# Mutating a nanobody against an inositol monophosphatase family protein

The nanobody covers a helical surface near the N-terminus of its target, an inositol monophosphatase family protein from Lactobacillales. This surface is rich in glutamate and other polar residues, with leucine, isoleucine and alanine side chains lying among them. The structures described here are computed, and every gain, loss or neutral result is likewise a computational estimate, not a measurement.

Target sequence: MNINQLDQEVKSWFPEIKALIQENTSYKTKEKRDFRDLATEIDIAVQELIEDHIEQLPGQHTIIGEETYGQTKVDPKASHLWIIDPIDGTANFVKQKENYATMVTYFSHGQAKLAYIYDIFRDELYSASLGDGVYCNGKRLEPVADLSLRDSLIGISPQHNIKRDYFYYIAENAFDIRNCGCSSLDGISVIKGQYGAFVNPGGGPWDYAPFILMAQEMGLHFSNFSNQMPDYTRPSNFIIASPACFNELEPLIQSYTDTGNYSI

Starting nanobody sequence: QLQLVESGGGLVQPGGSLRLSCEASGFKSSFGFRYWYRQAPGKQRELVAFIPTRSFIGYADSVKGRFTISRDNAKNTVYLQMNSLRPEDTAIYYCAKYDVVDLELEEYWGKGTPVTVSS

The predicted pose of the binder on its target:
């Protein structure tokens, strides 16, 4: 199966994911279930749906998912490696019923080849193939303006590890700050040119893997806080940014790393 | 060709058991959304049980505790184990499956297998 065929295969999973969430939410609401319990069941069900499809593919496939992380040793240079997050933004799913997403990233021999972020509530599929740019529902995203920090919205993850001084500096020097409660959709806002940067003090591989490819395809910066490519099989802090925003933010996030205050 | 084939229906006494099977063939995926419906004479078709994934399962209130849905992905088959059968369970039982065509869900149905619960 070539990469274009694999891309079409993966794209066919997302209508099923939407239907799974919509039908099961309606059915389980009739059963008077707590939404926290429903979120857990749906998270597992979406992961199973994706895993079952991958297992039908030819060849040997390795999967890293939030629900199975740490259970098996993973070769980052495997012929077929998948990193999945079935539902990012589960607090939003429980409390807001929007701003939650599914993420899928495919690597072959250590290289990111396909990336997907599905905004389920909005039915917006963001997809990237290596060398072909980034698309939303089949429409190619336009080049992103390289705005300064002062002229940019800056996404900040509110992890307990983010230092007050970092938040204060960004809030005083950006146009404004943002956090939608869903790292994948805050990161997509950088990919779309709506934010100048998204700064996340910590996440698993499933929180950042799609941006390894998507940032590259859009000419944007992606790295950990030490300006290195993270080992995408392990947790890391990360930044997605325009070149101008990264240059202005780099001294700050480097200081964060130098103190050793972050660990997952 | 895309095909859903039900089997295992028949005549059974009240309190008895039957195991229905639904084998899918020709579909791209052996997984996906699988449903059991039934239609009694003069009534609307109603959902009985569904199993969209390995661990996510639902039942109609009228069959809860008596019927069990399960799946065998290697055989591309779903089952409905029906225990403690009652005359009101008499119906034609249909299985259904969704598949994705041109990024849209399409619904497929079997021809049905009759179940009669009678003395």
């Amino acid at each position: 199966m070539n990469i274009n065929q694999l891309d079409q295969e993966v794209k066919s999973w997302f209508p099923e994911i939407k239907a799974l969430i919509q039908e099961n939410t309606s059915y389980k609401t009739k059963e008077k279930r707590d939404f926290r319990d429903l979120a857990t069941e749906i998270d597992i069900a979406v992961q199973e749906l994706i895993e079952d499809h991958i297992e039908q593919l030819p060849g040997q496939h390795t999967i890293i998912g939030e629900e199975t992380y740490g259970q098996t040793k993973v070769d980052p240079k495997a012929s077929h490696l998948w990193i999945i997050d079935p539902i990012d933004g589960t607090a939003n799913f429980v409390k807001q019923k929007e701003n939650y997403a599914t993420m899928v990233t495919y690597f072959s021999h250590g290289q990111a080849k396909l990336a997907y972020i599905y905004d389920i509530f909005r039915d917006e599929l963001y997809s990237a193939s290596l060398g072909d740019g980034v698309y939303c529902n089949g429409k190619r995203l336009e080049p992103v303006a390289d705005l300064s920090l002062r002229d940019s919205l800056i996404g900040i993850s509110p992890q307990h590890n983010i230092k007050r001084d970092y938040f204060y500096y960004i809030a005083e020097n950006a146009f404004d700050i943002r956090n939608c409660g869903c790292s994948s959709l805050d990161g997509i806002s950088v990919i779309k040119g709506q934010y100048g940067a998204f700064v996340n003090p910590g996440g698993g591989p499933w929180d950042y893997a799609p941006f390894i490819l998507m940032a590259q395809e859009m000419g944007l910066h992606f790295s950990n806080f030490s300006n290195q490519m993270p080992d995408y099989t392990r947790p890391s802090n990360f930044i997605i940014a325009s070149p101008a925003c990264f240059n202005e933010l780099e001294p700050l996030i480097q200081s964060y790393t130098d103190t050793g205050n972050y660990s997952i | 060709q895309l095909q859903l084939v039900e089997s295992g229906g028949g005549l059974v006494q009240p309190g008895g058991s039957l195991r229905l099977s639904c084998e899918a063939s020709g579909f791209k995926s052996s997984f996906g959304f699988r449903y059991w419906y039934r239609q009694a004479p003069g009534k609307q078709r109603e959902l009985v049980a569904f199993i969209p994934t390995r661990s996510f399962i639902g039942y109609a209130d009228s069959v809860k505790g008596r019927f069990t849905i399960s799946r065998d992905n290697a055989k591309n088959t779903v089952y409905l184990q029906m225990n403690s059968l009652r005359p009101e369970d008499t119906a034609i039982y249909y299985c259904a499956k969704y598949d994705v065509v041109d990024l849209e869900l399409e619904e497929y149905w079997g021809k049905g297998t009759p179940v009669t619960v009678s003395s």

Residues are numbered sequentially along each chain, not by an antibody numbering scheme. Each design makes one mutation in the parent sequence, meaning the best nanobody found up to that point.

1. Asp99Glu, in CDR3, leaves predicted binding essentially unchanged, so the starting nanobody remains the parent sequence. The binder's Asp99 lies close to the target's Glu16, placing two negative charges near each other. The longer glutamate loses that close approach but forms no lasting contact of its own. Relieving an apparent repulsion in this way seems to be worth little.

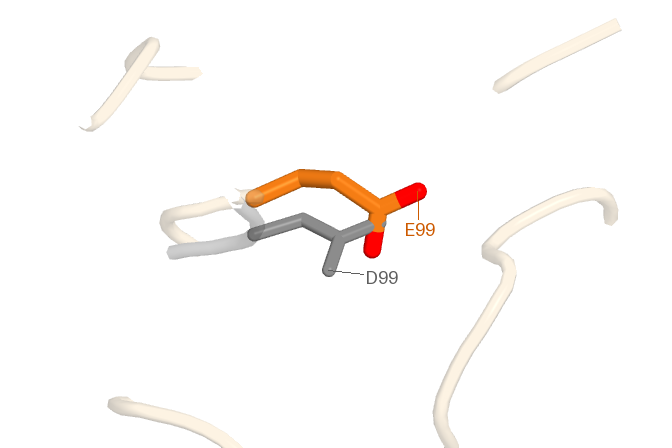
Asp99Glu, with the old side chain in gray and the new one in orange; target residues are blue in the close-ups, though none is near enough to be drawn here. These views use one predicted model apiece and draw its polar contacts as dashes; the description keeps to bonds found in a majority of the models.

2. Phe33Asp, in CDR1, brings a large predicted loss and is discarded. In the parent sequence, the phenyl ring rests against the target's Glu16, Ala19 and Leu20. The mutant cannot be placed on the target with confidence, so its contacts are unknown. A likely explanation is that aspartate removes a broad nonpolar surface while bringing a negative charge to an already acidic patch.

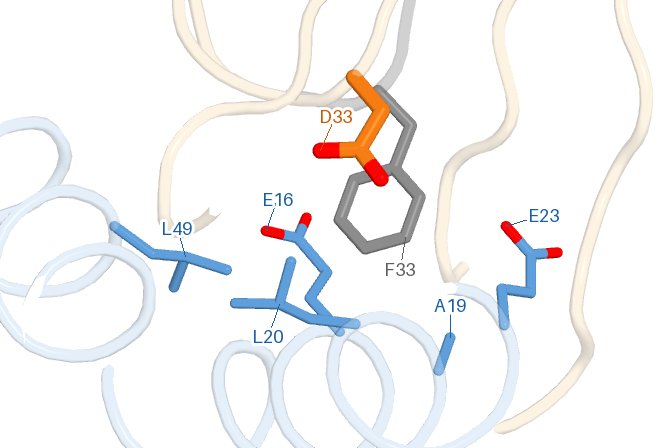
Phe33Asp, overlaid on the pose of the parent sequence, with target residues Glu16, Ala19, Leu20, Glu23 and Leu49.

3. With Ser29Tyr, in CDR1, predicted affinity rises, and this design becomes the parent sequence. Serine only grazes the target's His53. Tyrosine lies against both His53 and Gln56 of the target and forms a hydrogen bond with its Glu9. The gain probably comes from a side chain long enough to span the gap, offering a ring for packing and a hydroxyl suited to a carboxylate partner.

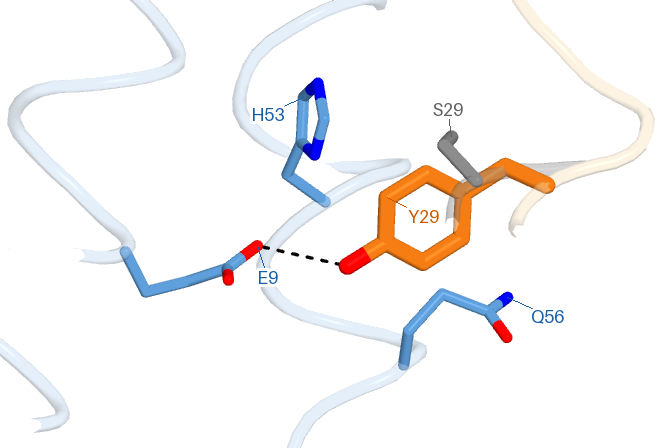
Ser29Tyr, shown with target residues Glu9, His53 and Gln56.

4. Pro52Ile, in CDR2, ranks far higher and is carried forward. Proline contacts the target's Leu20, whereas isoleucine reaches both Leu20 and Glu23. The surroundings adjust too: the binder's Thr53 shifts its packing from target Leu20 to Glu48 and Leu49, and its Tyr29 settles against target Glu9. Hydrogen bonds are lost between binder Tyr35 and target Glu23 and, through the backbone, between binder Arg54 and target Glu48. Isoleucine may fill the space over the leucine better, and removing proline's backbone constraint may also help the loop fit.

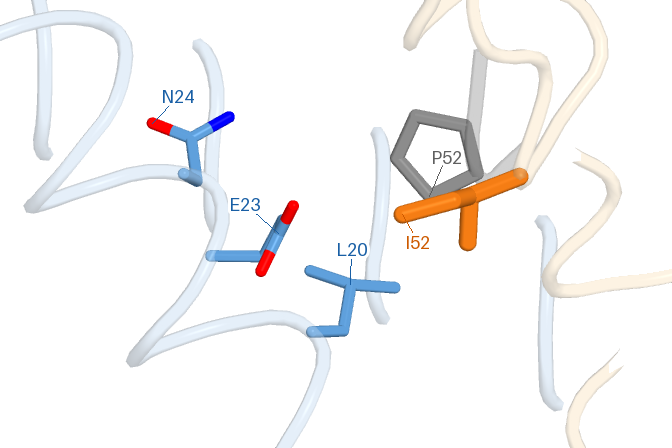
Pro52Ile, shown with target residues Leu20, Glu23 and Asn24.

5. Phe56Tyr, in CDR2, ranks about level with the parent sequence and is not kept. Phenylalanine touches the target's Leu20, Glu23 and Asn24, while tyrosine touches its Leu20, Lys28 and Ala45. Nearby, the binder's framework residue Leu47 gains contact with target Tyr27, and its Ile52 loses contact with target Glu23. Both rings cover the same leucine and the added hydroxyl finds no hydrogen bond to the target, so this looks like an even exchange.

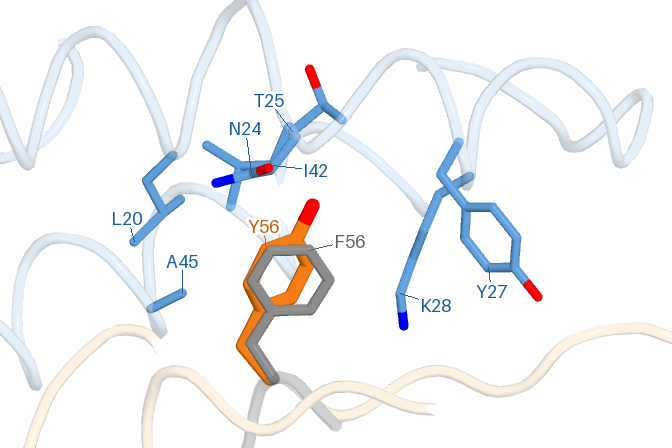
Phe56Tyr among target residues including Leu20, Asn24, Tyr27, Lys28 and Ala45.

6. After Lys28Val, in CDR1, predicted affinity falls, and the lysine stays. The binder's Lys28 forms a salt bridge with the target's Glu9. Valine is short and uncharged, and it makes no persistent contact with the target. Because no other contact changes, the missing charge pair is the most likely cause.

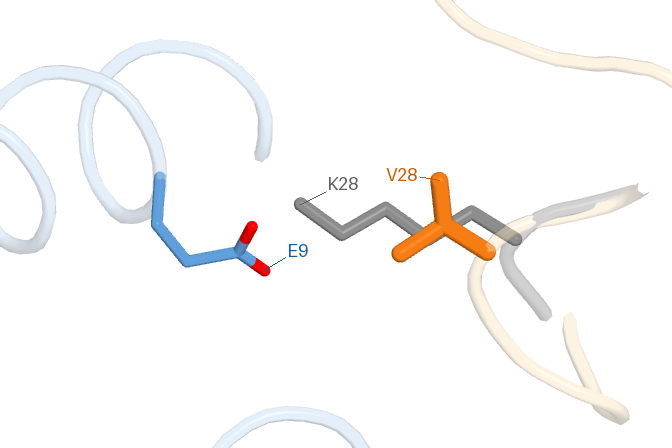
The binder mutation Lys28Val, shown with target residue Glu9.

7. Phe33Ile, in CDR1, sharply reduces predicted binding and is dropped. Where the ring spans the target's Glu16, Ala19 and Leu20, isoleucine reaches only Ala19. Among the shifts elsewhere, binder Tyr29 stops packing against target Glu9, and binder Arg54 replaces binder Arg71 in a salt bridge with target Asp52. Taken with the aspartate design, this suggests that position 33 depends on the size and flat shape of the ring. Being hydrophobic is apparently not enough.

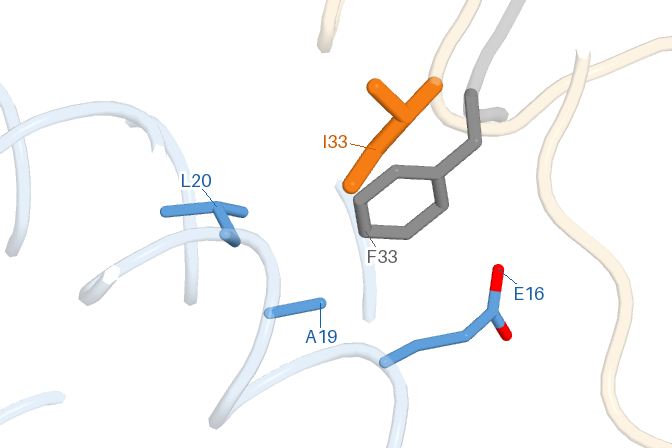
Phe33Ile, shown with target residues Glu16, Ala19 and Leu20.

8. For Ser55Met, in CDR2, predicted affinity is much lower, so serine is retained. Serine forms both a side-chain and a backbone hydrogen bond with the target's Glu48. Methionine keeps the backbone bond and lies against target Ile44 and Glu48, but it has no hydroxyl to offer the carboxylate. Binder Arg54 also regains its backbone hydrogen bond with that glutamate. The added contacts evidently do not compensate, which points to the serine's hydrogen bond, its small size, or both.

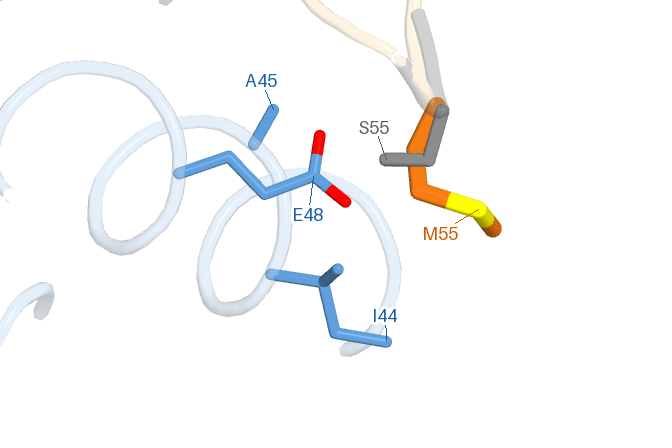
Ser55Met, shown with target residues Ile44, Ala45 and Glu48.

9. Val100Thr, in CDR3, gives neither a clear predicted gain nor a loss, and the parent sequence stands. Valine sits against the target's Ser12, Pro15 and Glu16. Threonine, similar in shape, keeps the Ser12 and Pro15 contacts and adds a hydrogen bond to the backbone of Ser12. Elsewhere, binder Leu105 picks up target Glu16, and binder Phe56 reaches target Ala45. The new hydrogen bond may only repay the cost of taking a hydroxyl out of water.

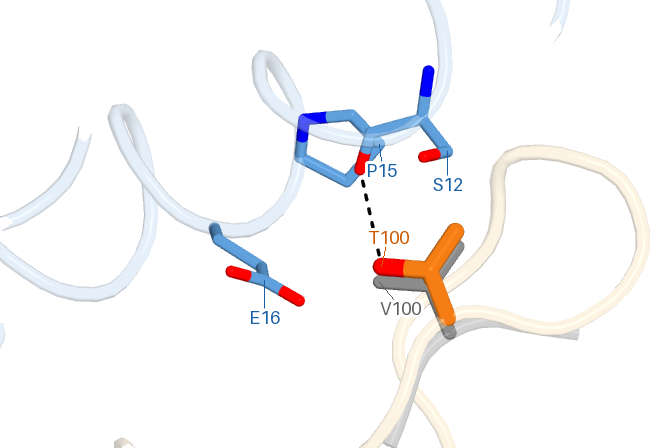
Val100Thr, shown with target residues Ser12, Pro15 and Glu16.

10. Thr53His, in CDR2, ranks lower and is set aside. Threonine hydrogen-bonds to the target's Glu48 and nestles against Glu48 and Leu49. Histidine keeps the Leu49 contact but bonds to target Glu16 and Asp52 instead. Among other changes, the binder's neighboring Arg54 trades its salt bridge with target Glu48 for bridges with Asp52 and Glu55. As with Ser55Met, a looser hold on Glu48 accompanies a predicted loss, suggesting that new polar partners do not readily replace this one.

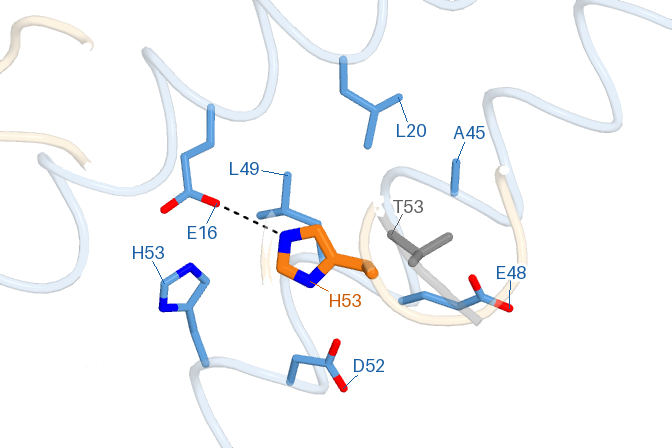
The binder mutation Thr53His among target residues including Glu16, Glu48, Leu49 and Asp52.

11. Tyr98Lys, in CDR3, yields a predicted gain and joins the parent sequence. Tyr98 hydrogen-bonds to the target's Glu23 in the starting nanobody, but by this stage it has no stable target contact. Lysine forms a salt bridge with that glutamate. The binder's Ile52 and Phe56 stop touching target Glu23, while Phe56 gains contact with target Lys28 and Ala45, and binder Leu47 with target Tyr27. The benefit plausibly comes from giving an idle position a flexible, positive side chain that complements the acidic surface.

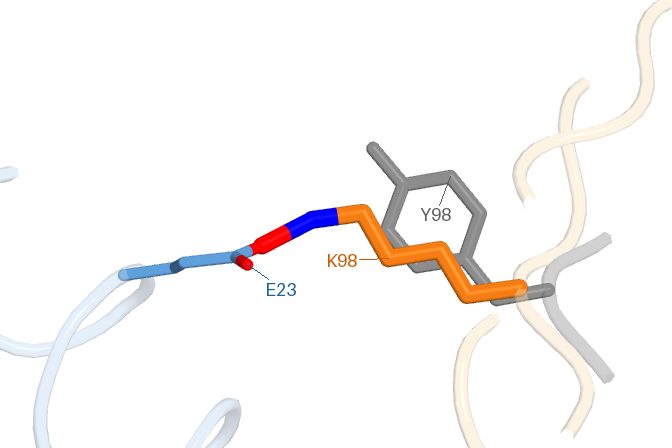
Tyr98Lys, shown with target residue Glu23.

12. With Val100Ser, in CDR3, predicted affinity is about the same, and valine is kept. Serine gives up valine's contact with the target's Pro15, still touches its Ser12 and Glu16, and hydrogen-bonds to the Ser12 backbone. This echoes the threonine design. The position appears to accept several small side chains, with a polar contact offsetting a little lost packing.

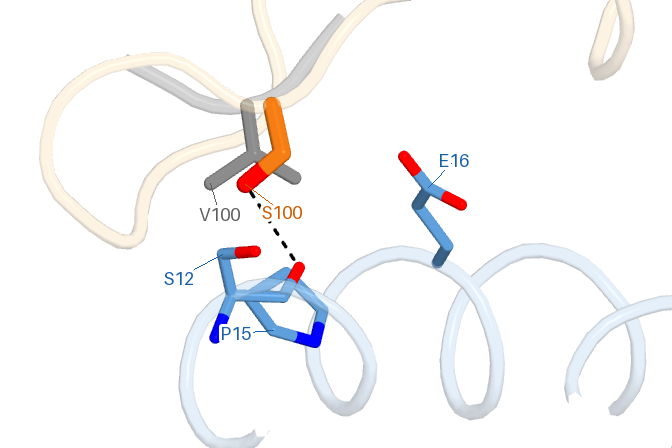
Val100Ser, shown with target residues Ser12, Pro15 and Glu16.

13. Phe50Leu, in CDR2, leaves predicted binding roughly unchanged and is not adopted. Phenylalanine leans on the target's Tyr27, whereas leucine only brushes its Glu23. Around that glutamate, binder Tyr35 regains a hydrogen bond and binder Ile52 and Phe56 regain packing, while binder Thr53 loses touch with target Ala45. Either the contact between the aromatic rings contributes little, or these adjustments make up for it.

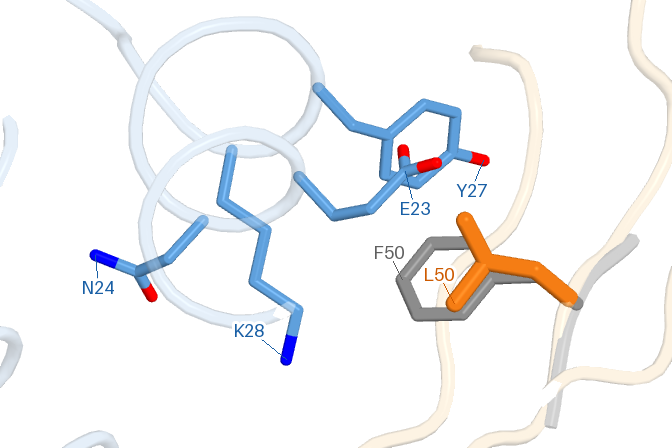
Phe50Leu, shown with target residues Glu23, Asn24, Tyr27 and Lys28.

14. Tyr29Leu, in CDR1, produces a predicted loss, so tyrosine remains. Leucine still touches the target's His53 but lacks tyrosine's contact with Gln56 and its hydrogen bond to Glu9. More distant contacts shift as well: the binder gains some around target Glu23, while its losses include the salt bridge from its Arg54 to target Glu48. With both serine and leucine ranking below tyrosine, this position seems to favor reach and hydrogen bonding in the same side chain.

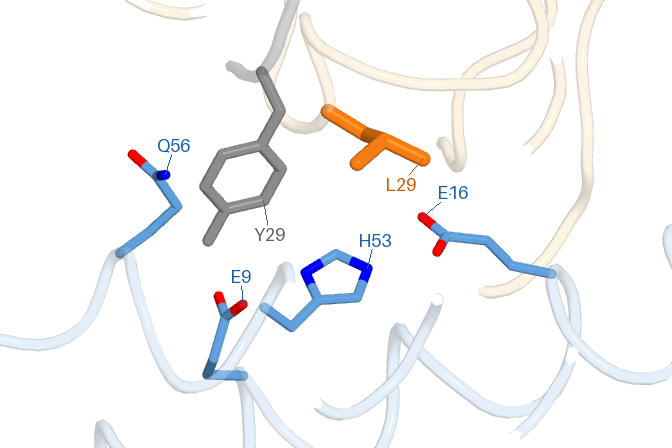
Tyr29Leu, shown with target residues Glu9, Glu16, His53 and Gln56.

15. Thr53His, now made in the parent sequence carrying Lys98, again reduces predicted binding and is rejected. Here threonine fits against the target's Ala45, Glu48 and Leu49 and hydrogen-bonds to Glu48. Histidine once more bonds to target Glu16 and Asp52, packing against Leu49 and Asp52, and binder Arg54 again loses its salt bridge to target Glu48. Seeing the same pattern in two backgrounds strengthens the inference that this loop does best when gathered around that glutamate.

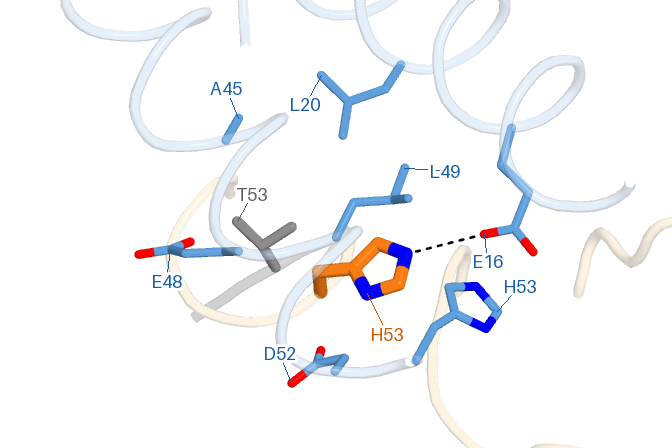
Thr53His in the binder carrying Lys98, among target residues including Glu16, Ala45, Glu48, Leu49 and Asp52.

The best design overall is design 11, which combines Ser29Tyr, Pro52Ile and Tyr98Lys. It ranks far higher than the starting nanobody and its interface is modelled with confidence, although whether it really binds is unknown.

Final nanobody sequence: QLQLVESGGGLVQPGGSLRLSCEASGFKYSFGFRYWYRQAPGKQRELVAFIITRSFIGYADSVKGRFTISRDNAKNTVYLQMNSLRPEDTAIYYCAKKDVVDLELEEYWGKGTPVTVSS

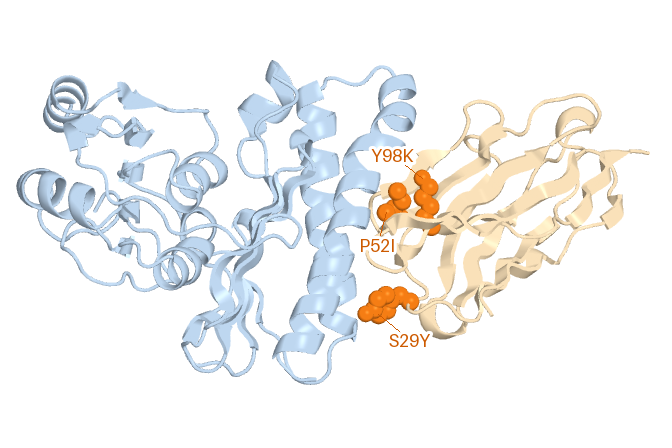
The whole final complex, with the target in pale blue, the binder in pale orange, and the side chains introduced by Ser29Tyr, Pro52Ile and Tyr98Lys as orange spheres.

On this target, the predictions favor a binder that covers the nonpolar patch around Leu20 and supplies partners for the surrounding glutamates. For the patch, they favor a broad phenylalanine ring at binder position 33 and isoleucine over proline at 52, with either phenylalanine or tyrosine alongside at 56. For the acids, they favor the binder's small hydroxyl-bearing Thr53 and Ser55 at target Glu48, its Lys28 and Tyr29 at target Glu9, and its Lys98 at target Glu23. Binder positions 50, 99 and 100 tolerate the modest substitutions tried, with no predicted benefit.

The changes to avoid are a smaller or acidic residue at binder position 33, bulkier replacements at 53 and 55, and nonpolar residues that give up the bonds from positions 28 and 29 to target Glu9. In these predictions, extra contacts elsewhere do not make up for losing a side-chain hydrogen bond to the target's Glu9 or Glu48.